Single and paired edits to a nanobody directed at 6-carboxy-5,6,7,8-tetrahydropterin synthase

The target was 6-carboxy-5,6,7,8-tetrahydropterin synthase, a bacterial enzyme of queuosine biosynthesis, and the binder was a 118-residue nanobody (VHH).

Target sequence: MPKTTLICSFDICAAHQLYNKNWDAQKNIKIFGKCANIHGHQYKLEAFLSGSIDQDTGMLINGYEVERIIGTFLKEKFDHKFLNEDVEFFKTHQPTAEWIAAWVYNQIKDMFPENINLDKVRLYETPELAVEYVD

Starting binder sequence: QVQLQESGGGLVQAGGSLRLSCAASGSTRSIFAMGWYRQAPGKEREFVAAILGETLTNYADSVKGRFTISRDNAKNTVYLQMNSLKPEDTAVYYCAVERLRPDYEIYWGQGTQVTVSS

Predicted complex (target, then binder):
């Protein structure tokens, strides 16, 4: 039987720094390169949703509801943030794309109706470089 | 609501090994990360290691290569294998569970003493 997956995309602007405060500046630059400086990315987040199609509407979920659920979280917690200082988890953990994707997934996974599953998130750090998190 | 039960601390000679364990029970479905922190006398509590699921790990640089964190998801139990112990590793080790929702919270165990003699 065919499977239908709804994919929703969101643009986010955020800053981060990959820096070990126990190292001097030279070691940080050697290990992290330019990422040792505070810098920003235009992230793209894709959320992959599946589940049962509503017999009355013919939809997995209303697209406006998905935008509200995910968009509200992103606006409040991710967009226009300096992750290292504005997100408690990232005050002690490096905000790499891998950990950011895991963080986003785990923040939103339980926000959907019970018939809808968040299969994975994909986070583009640049248009050419992305990570996927699957629980 | 999350209960943490720690074990495995003790006294060991420098160069030796210990394995800490911490079992989480109660409301465990919303756990994001499990890990270990430590606090030496007169110092602030510092991060040691954390794990998400079975594969995504993060270590403090002072323990990288010597300590290994692992997790048995079926038992909600996290382990810290501590090898090549140094007197500087002497501290109370706290199991930590990090929850993201509804607000970010860290739940702490009671702590277990690790003492490394020279």
């Amino acid at each position: 039987m065919p499977k239908t997956t709804l994919i929703c995309s969101f643009d986010i602007c955020a800053a981060h720094q990959l820096y070990n405060k126990n190292w001097d500046a030279q070691k940080n630059i050697k290990i992290f390169g330019k990422c040792a400086n505070i810098h920003g990315h235009q992230y793209k987040l894709e959320a992959f949703l599946s589940g049962s199609i509503d017999q009355d509407t013919g939809m997995l979920i209303n697209g406006y509801e998905v935008e509200r659920i995910i968009g509200t979280f992103l606006k409040e917690k991710f967009d226009h943030k300096f992750l290292n200082e504005d997100v408690e988890f990232f005050k002690t953990h490096q905000p790499t794309a891998e950990w950011i994707a895991a963080w986003v997934y785990n923040q939103i996974k339980d926000m959907f109706p019970e018939n809808i599953n968040l299969d994975k998130v994909r986070l583009y750090e640049t248009p050419e470089l992305a990570v996927e998190y699957v629980d | 609501q999350v209960q943490l039960q720690e074990s495995g601390g003790g006294l060991v000679q420098a160069g030796g090994s210990l394995r800490l364990s911490c079992a989480a029970s109660g409301s465990t479905r919303s756990i994001f990360a499990m890990g270990w922190y430590r606090q030496a006398p007169g110092k602030e509590r510092e991060f040691v290691a954390a794990i998400l699921g079975e594969t995504l790990t993060n270590y403090a640089d002072s323990v990288k290569g010597r300590f290994t964190i692992s997790r048995d998801n079926a038992k909600n139990t996290v382990y810290l294998q501590m090898n090549s112990l140094k007197p500087e590793d002497t501290a109370v080790y706290y199991c930590a569970v990090e929850r993201l929702r509804p607000d970010y919270e860290i739940y702490w165990g009671q702590g277990t003493q690790v003492t490394v003699s020279s």

The site on the target was largely helical, including E88, F89 and T92 and the stretch from E98 to Q107. The loops contributed residues such as W23, H93, Q94 and D110, and a strand contributed Y133. Residues were numbered sequentially along each chain, without an antibody numbering scheme.

All structures and outcomes described here were computed, and none was tested by experiment. Each trial edited the best design so far, termed the parent, and was compared with it. The first parent was the starting binder, which could not be placed on the target with confidence.

1. The binder edits F32Y in CDR1 and N58H in CDR2 were assessed together, and the variant was predicted to underperform the parent. The first added a hydroxyl to an aromatic ring, and the second replaced an amide with an imidazole. Neither design had a reliable placement, so contacts could not explain the result, and neither edit could be singled out. Both were discarded.

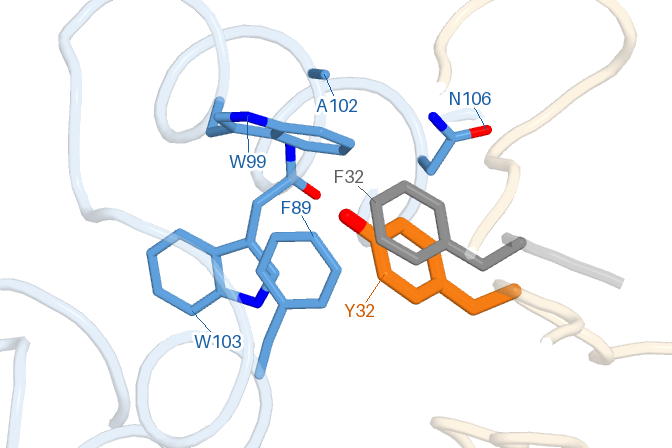
Binder edit F32Y with target F89, W99, A102, W103 and N106; in the close-ups, the old side chain is gray, the new one orange and the target's residues blue. Here and below, any dashes link polar atoms that lie close in one sampled model; the text follows the consensus of the predictions, so the two can differ.

2. With L100I in CDR3, the predicted affinity for the target rose sharply. The binder now took up a defined position, in which I100 packed against target F89, W103, N106 and Q107 and its backbone formed a hydrogen bond to Q107. Isoleucine matches leucine in size but branches at the β-carbon, which may have restrained the loop and presented a better shape to this partly aromatic patch. The variant became the parent.

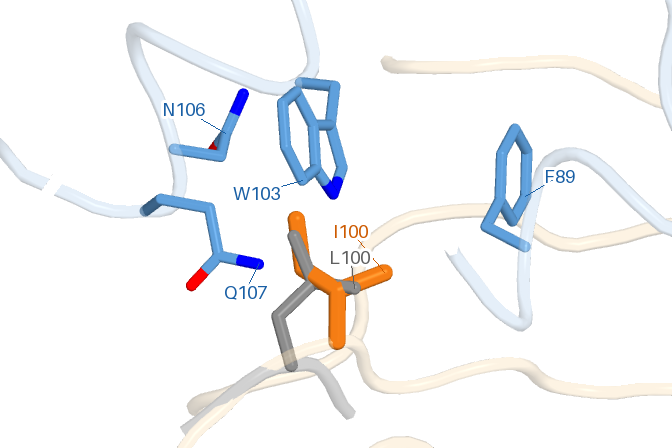
Binder edit L100I with target F89, W103, N106 and Q107.

3. The affinity of the I100T variant was estimated to be far lower than that of the parent. The docking mode in which I100 met target F89 and W103 was no longer found with confidence. Threonine keeps the β-branch but is smaller and polar. Taken with the leucine result, this suggested that the position needed both the branch and the nonpolar bulk. I100 was retained.

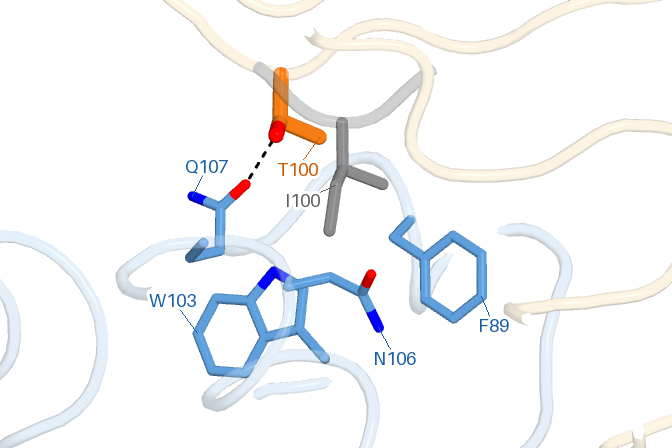
Binder edit I100T with target F89, W103, N106 and Q107.

4. Modelling indicated that Y104G, also in CDR3, greatly weakened the interface. The parent's tyrosine lay against target E88 and F89, whereas the glycine variant had no dependable placement. Removing the ring probably uncovered part of F89, and glycine may also have loosened the loop. The edit was dropped.

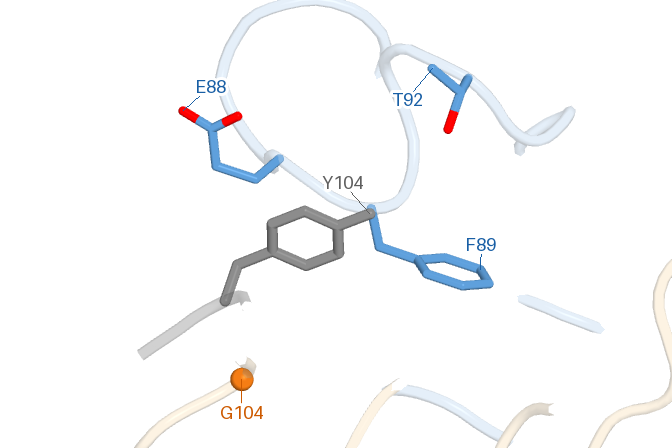
Binder edit Y104G with target E88, F89 and T92, the variant laid onto the earlier design's pose.

5. Once Y104R was introduced, binding was expected to decrease greatly relative to the parent. Arginine could in principle have paired with target E88, but no convincing complex emerged. Since a long, charged side chain failed as glycine had, the tyrosine's ring against E88 and F89 seemed to be what mattered. Y104 stayed.

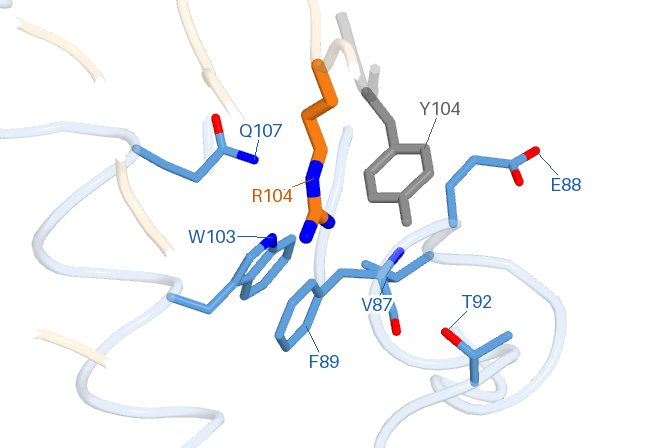
Binder edit Y104R with target V87, E88, F89, T92, W103 and Q107, the variant laid onto the earlier design's pose.

6. When L56Y in CDR2 was assessed, the binder was predicted to fall short of the parent. The leucine packed against target E98 and W99, and the tyrosine kept these contacts while also reaching A102 and Y133. However, binder F32 lost its contact with target W99. The larger ring may have shifted the binder, gaining surface at the edge at the expense of the centre. L56 was kept.

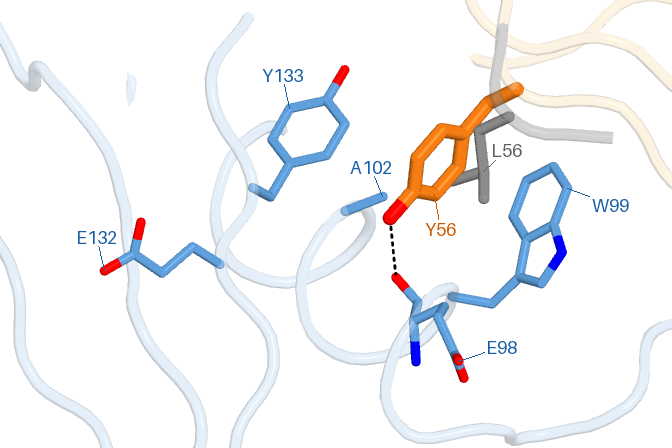
Binder edit L56Y with target E98, W99, A102, E132 and Y133.

7. With F32L in CDR1, the computed affinity fell steeply. In the parent, F32 sat among target F89, W99, A102, W103 and N106, but with leucine the binder's position became uncertain. Hydrophobic character alone appeared insufficient, and the broad, flat phenyl ring probably fitted this aromatic cluster better. The edit was discarded.

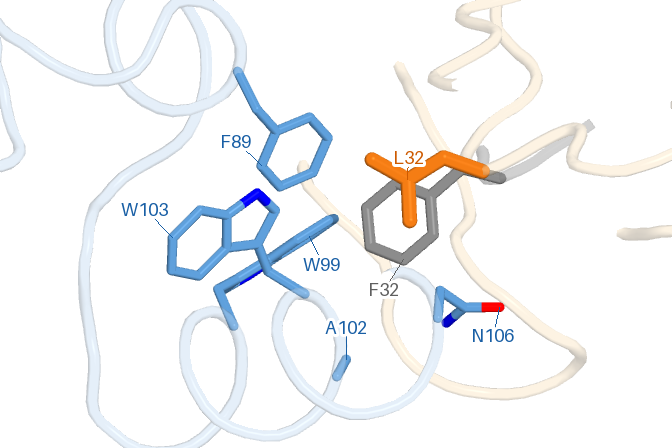
Binder edit F32L with target F89, W99, A102, W103 and N106.

8. The affinity of the L52I variant, edited in CDR2, was estimated to be below the parent's. The leucine touched target W99 and Y133, whereas the isoleucine touched W99 and A102. Binder F32 also lost contact with W99, and framework residue Y37 of the binder lost its hydrogen bond to target H93. Branching close to the backbone may have displaced the binder here. The parent was unchanged.

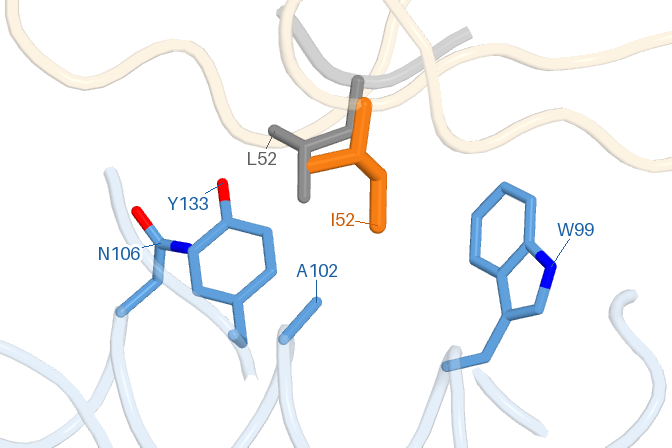
Binder edit L52I with target W99, A102, N106 and Y133.

9. The model suggested that N58D in CDR2 strengthened the interface. Asparagine and aspartate both packed against target W99, so the contacts did not explain the gain. The two are nearly identical in shape, which pointed to an effect of the negative charge, although no salt bridge to the target was seen at this position. The edit was carried forward in a new parent.

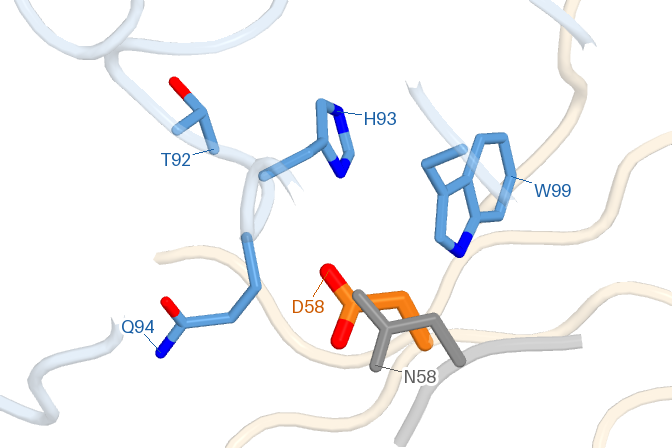
Binder edit N58D with target T92, H93, Q94 and W99.

10. Once A33P in CDR1 was combined with Y104G, binding was expected to decrease greatly. Binder A33 and Y104 had both rested on target F89, with Y104 also meeting E88, and the variant could not be placed reliably. Proline might have distorted the backbone beside F32, but Y104G alone had already caused a large loss, so the effect of A33P remained unknown. Neither edit was kept.

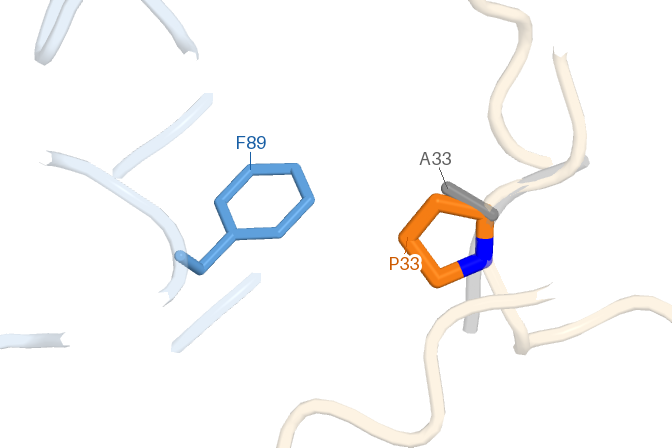
Binder edit A33P with target F89, the variant laid onto the earlier design's pose.

11. F32V and Y104A were assessed as a pair, and the binder was predicted to perform far worse than the parent. Both edits replaced a ring bordering target F89 with a small aliphatic group, and no well-defined complex remained. The result agreed with the earlier losses at each position, though it could not be apportioned between them. Both aromatic residues were retained.

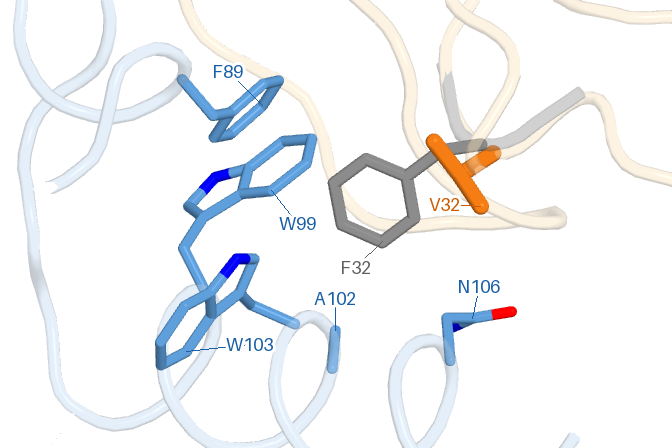
Binder edit F32V with target F89, W99, A102, W103 and N106, the variant laid onto the earlier design's pose.

12. With L52A and E54S, both in CDR2, the predicted affinity rose. A52 still touched target W99 but no longer reached Y133, and the backbone hydrogen bond from binder T57 to W99 was lost. Position 54 made no persistent contact as either glutamate or serine. The contacts therefore did not account for the improvement. Less crowding beside W99 or removal of a charge might have helped, but neither edit was tested alone. Both entered the new parent.

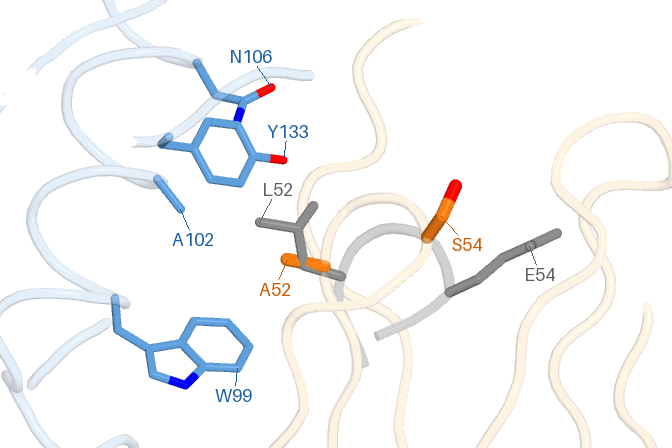
Binder edits L52A and E54S with target W99, A102, N106 and Y133.

13. The affinity of the L56D variant was estimated to be much lower than the parent's. The leucine had covered target E98 and W99, and with aspartate the binder lacked a credible placement. The edit presumably removed nonpolar packing while bringing a negative charge close to the carboxylate of target E98. It was not carried forward.

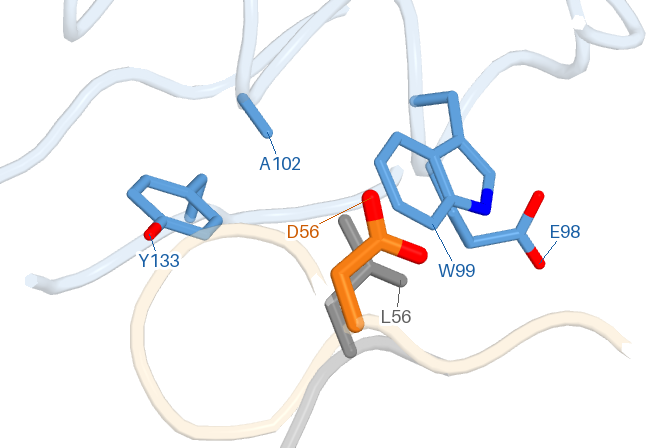
Binder edit L56D with target E98, W99, A102 and Y133, the variant laid onto the earlier design's pose.

14. According to the model, L56F together with D58N greatly weakened the interface. F56 contacted target E98, A102 and Y133 but gave up the leucine's contact with W99, which N58 now only grazed. Binder framework residue F47 also lost its packing against target H93. The pair placed a ring at position 56, unfavorable in trial 6, and reversed the edit of trial 9, so both may have contributed. The parent stood.

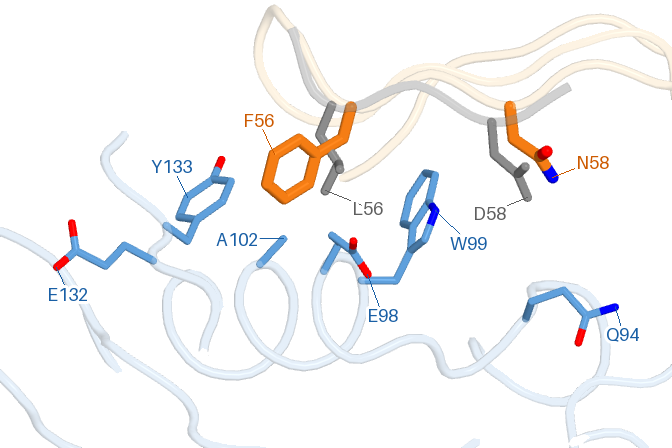
Binder edits L56F and D58N with target Q94, E98, W99, A102, E132 and Y133.

15. Once F32V and D58I were made together, binding was expected to drop far below the parent's level. The edits removed the ring from the target's aromatic cluster and the carboxylate from beside target W99, and the binder's position was left unresolved. Given the result with F32L, losing the ring might have been enough, so little could be concluded about I58. Both edits were dropped.

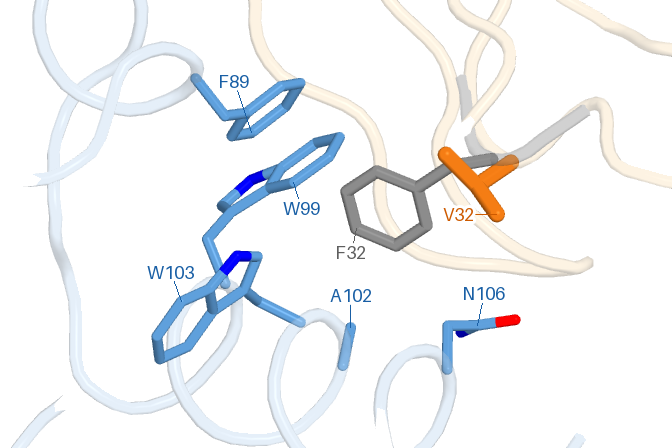
Binder edit F32V with target F89, W99, A102, W103 and N106, the variant laid onto the earlier design's pose.

16. When E98L in the binder's CDR3 was assessed, the variant was predicted to underperform the parent by a wide margin. Binder E98 packed against target F89 and H93 and formed a hydrogen bond to H93, whereas the leucine variant yielded no trustworthy complex. Leucine could offer packing but no side-chain hydrogen bond, suggesting that the polar pairing with the histidine was important. The glutamate was retained.

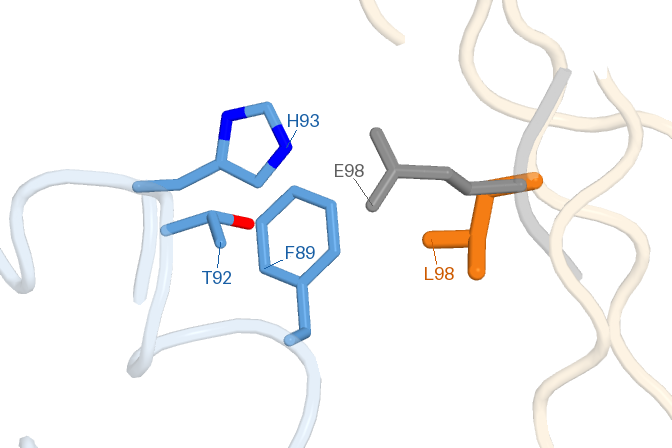
Binder edit E98L with target F89, T92 and H93, the variant laid onto the earlier design's pose.

17. With D58K, the computed affinity fell sharply. The aspartate had packed against target W99, while the lysine only brushed Q94 and W99. Binder F32 lost its contact with W99, and binder F47 its contact with target H93. A longer, positively charged side chain appeared to unsettle the wider interface, consistent with the earlier preference for aspartate over asparagine. D58 was kept.

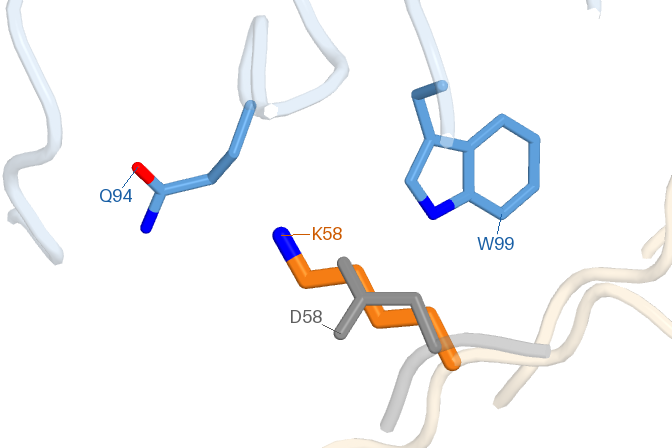
Binder edit D58K with target Q94 and W99.

The best design overall was that of trial 12, which carried L52A, E54S, N58D and L100I. It was predicted to bind far better than the starting binder, although confidence in its modelled interface was only moderate.

Final binder sequence: QVQLQESGGGLVQAGGSLRLSCAASGSTRSIFAMGWYRQAPGKEREFVAAIAGSTLTDYADSVKGRFTISRDNAKNTVYLQMNSLKPEDTAVYYCAVERIRPDYEIYWGQGTQVTVSS

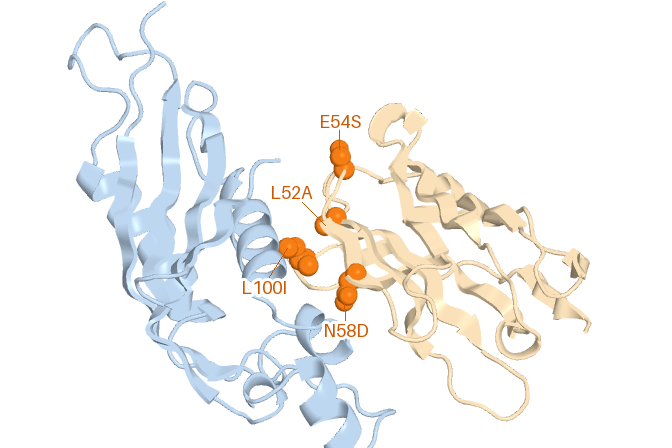
The whole final complex, with the target in pale blue, the binder in pale orange and the side chains that differ from the start as orange spheres.

Taken together, the predictions favored a binder that covered the target's aromatic cluster of F89, W99 and W103 with closely fitting side chains. Binder F32, I100 and Y104 appeared to carry this core, with phenylalanine preferred at 32, a β-branched hydrophobic residue at 100 and the tyrosine ring at 104. Beside it, target H93 favored a hydrogen-bonding partner in binder E98. Around target W99, the preferred binder residues were leucine at 56, the short, acidic aspartate at 58, and alanine at 52, the last supported only in combination with serine at 54.

Other contacts in the final model were not tested by any single edit. Binder A33 packed against target F89, and R101 formed a hydrogen bond to the backbone of target Q107 and a salt bridge with D110. In the binder's framework, Y37 and F47 engaged target H93, and D61 met target W23.

The predictions argued against replacing the rings at binder positions 32 and 104 with the nonaromatic residues tried, against leucine or threonine at 100, and against removing the carboxylate at 98. They also disfavored isoleucine at 52, a ring or an acid at 56, and lysine at 58. Reaching additional target residues was no advantage in these models when it cost existing contacts with W99 or H93.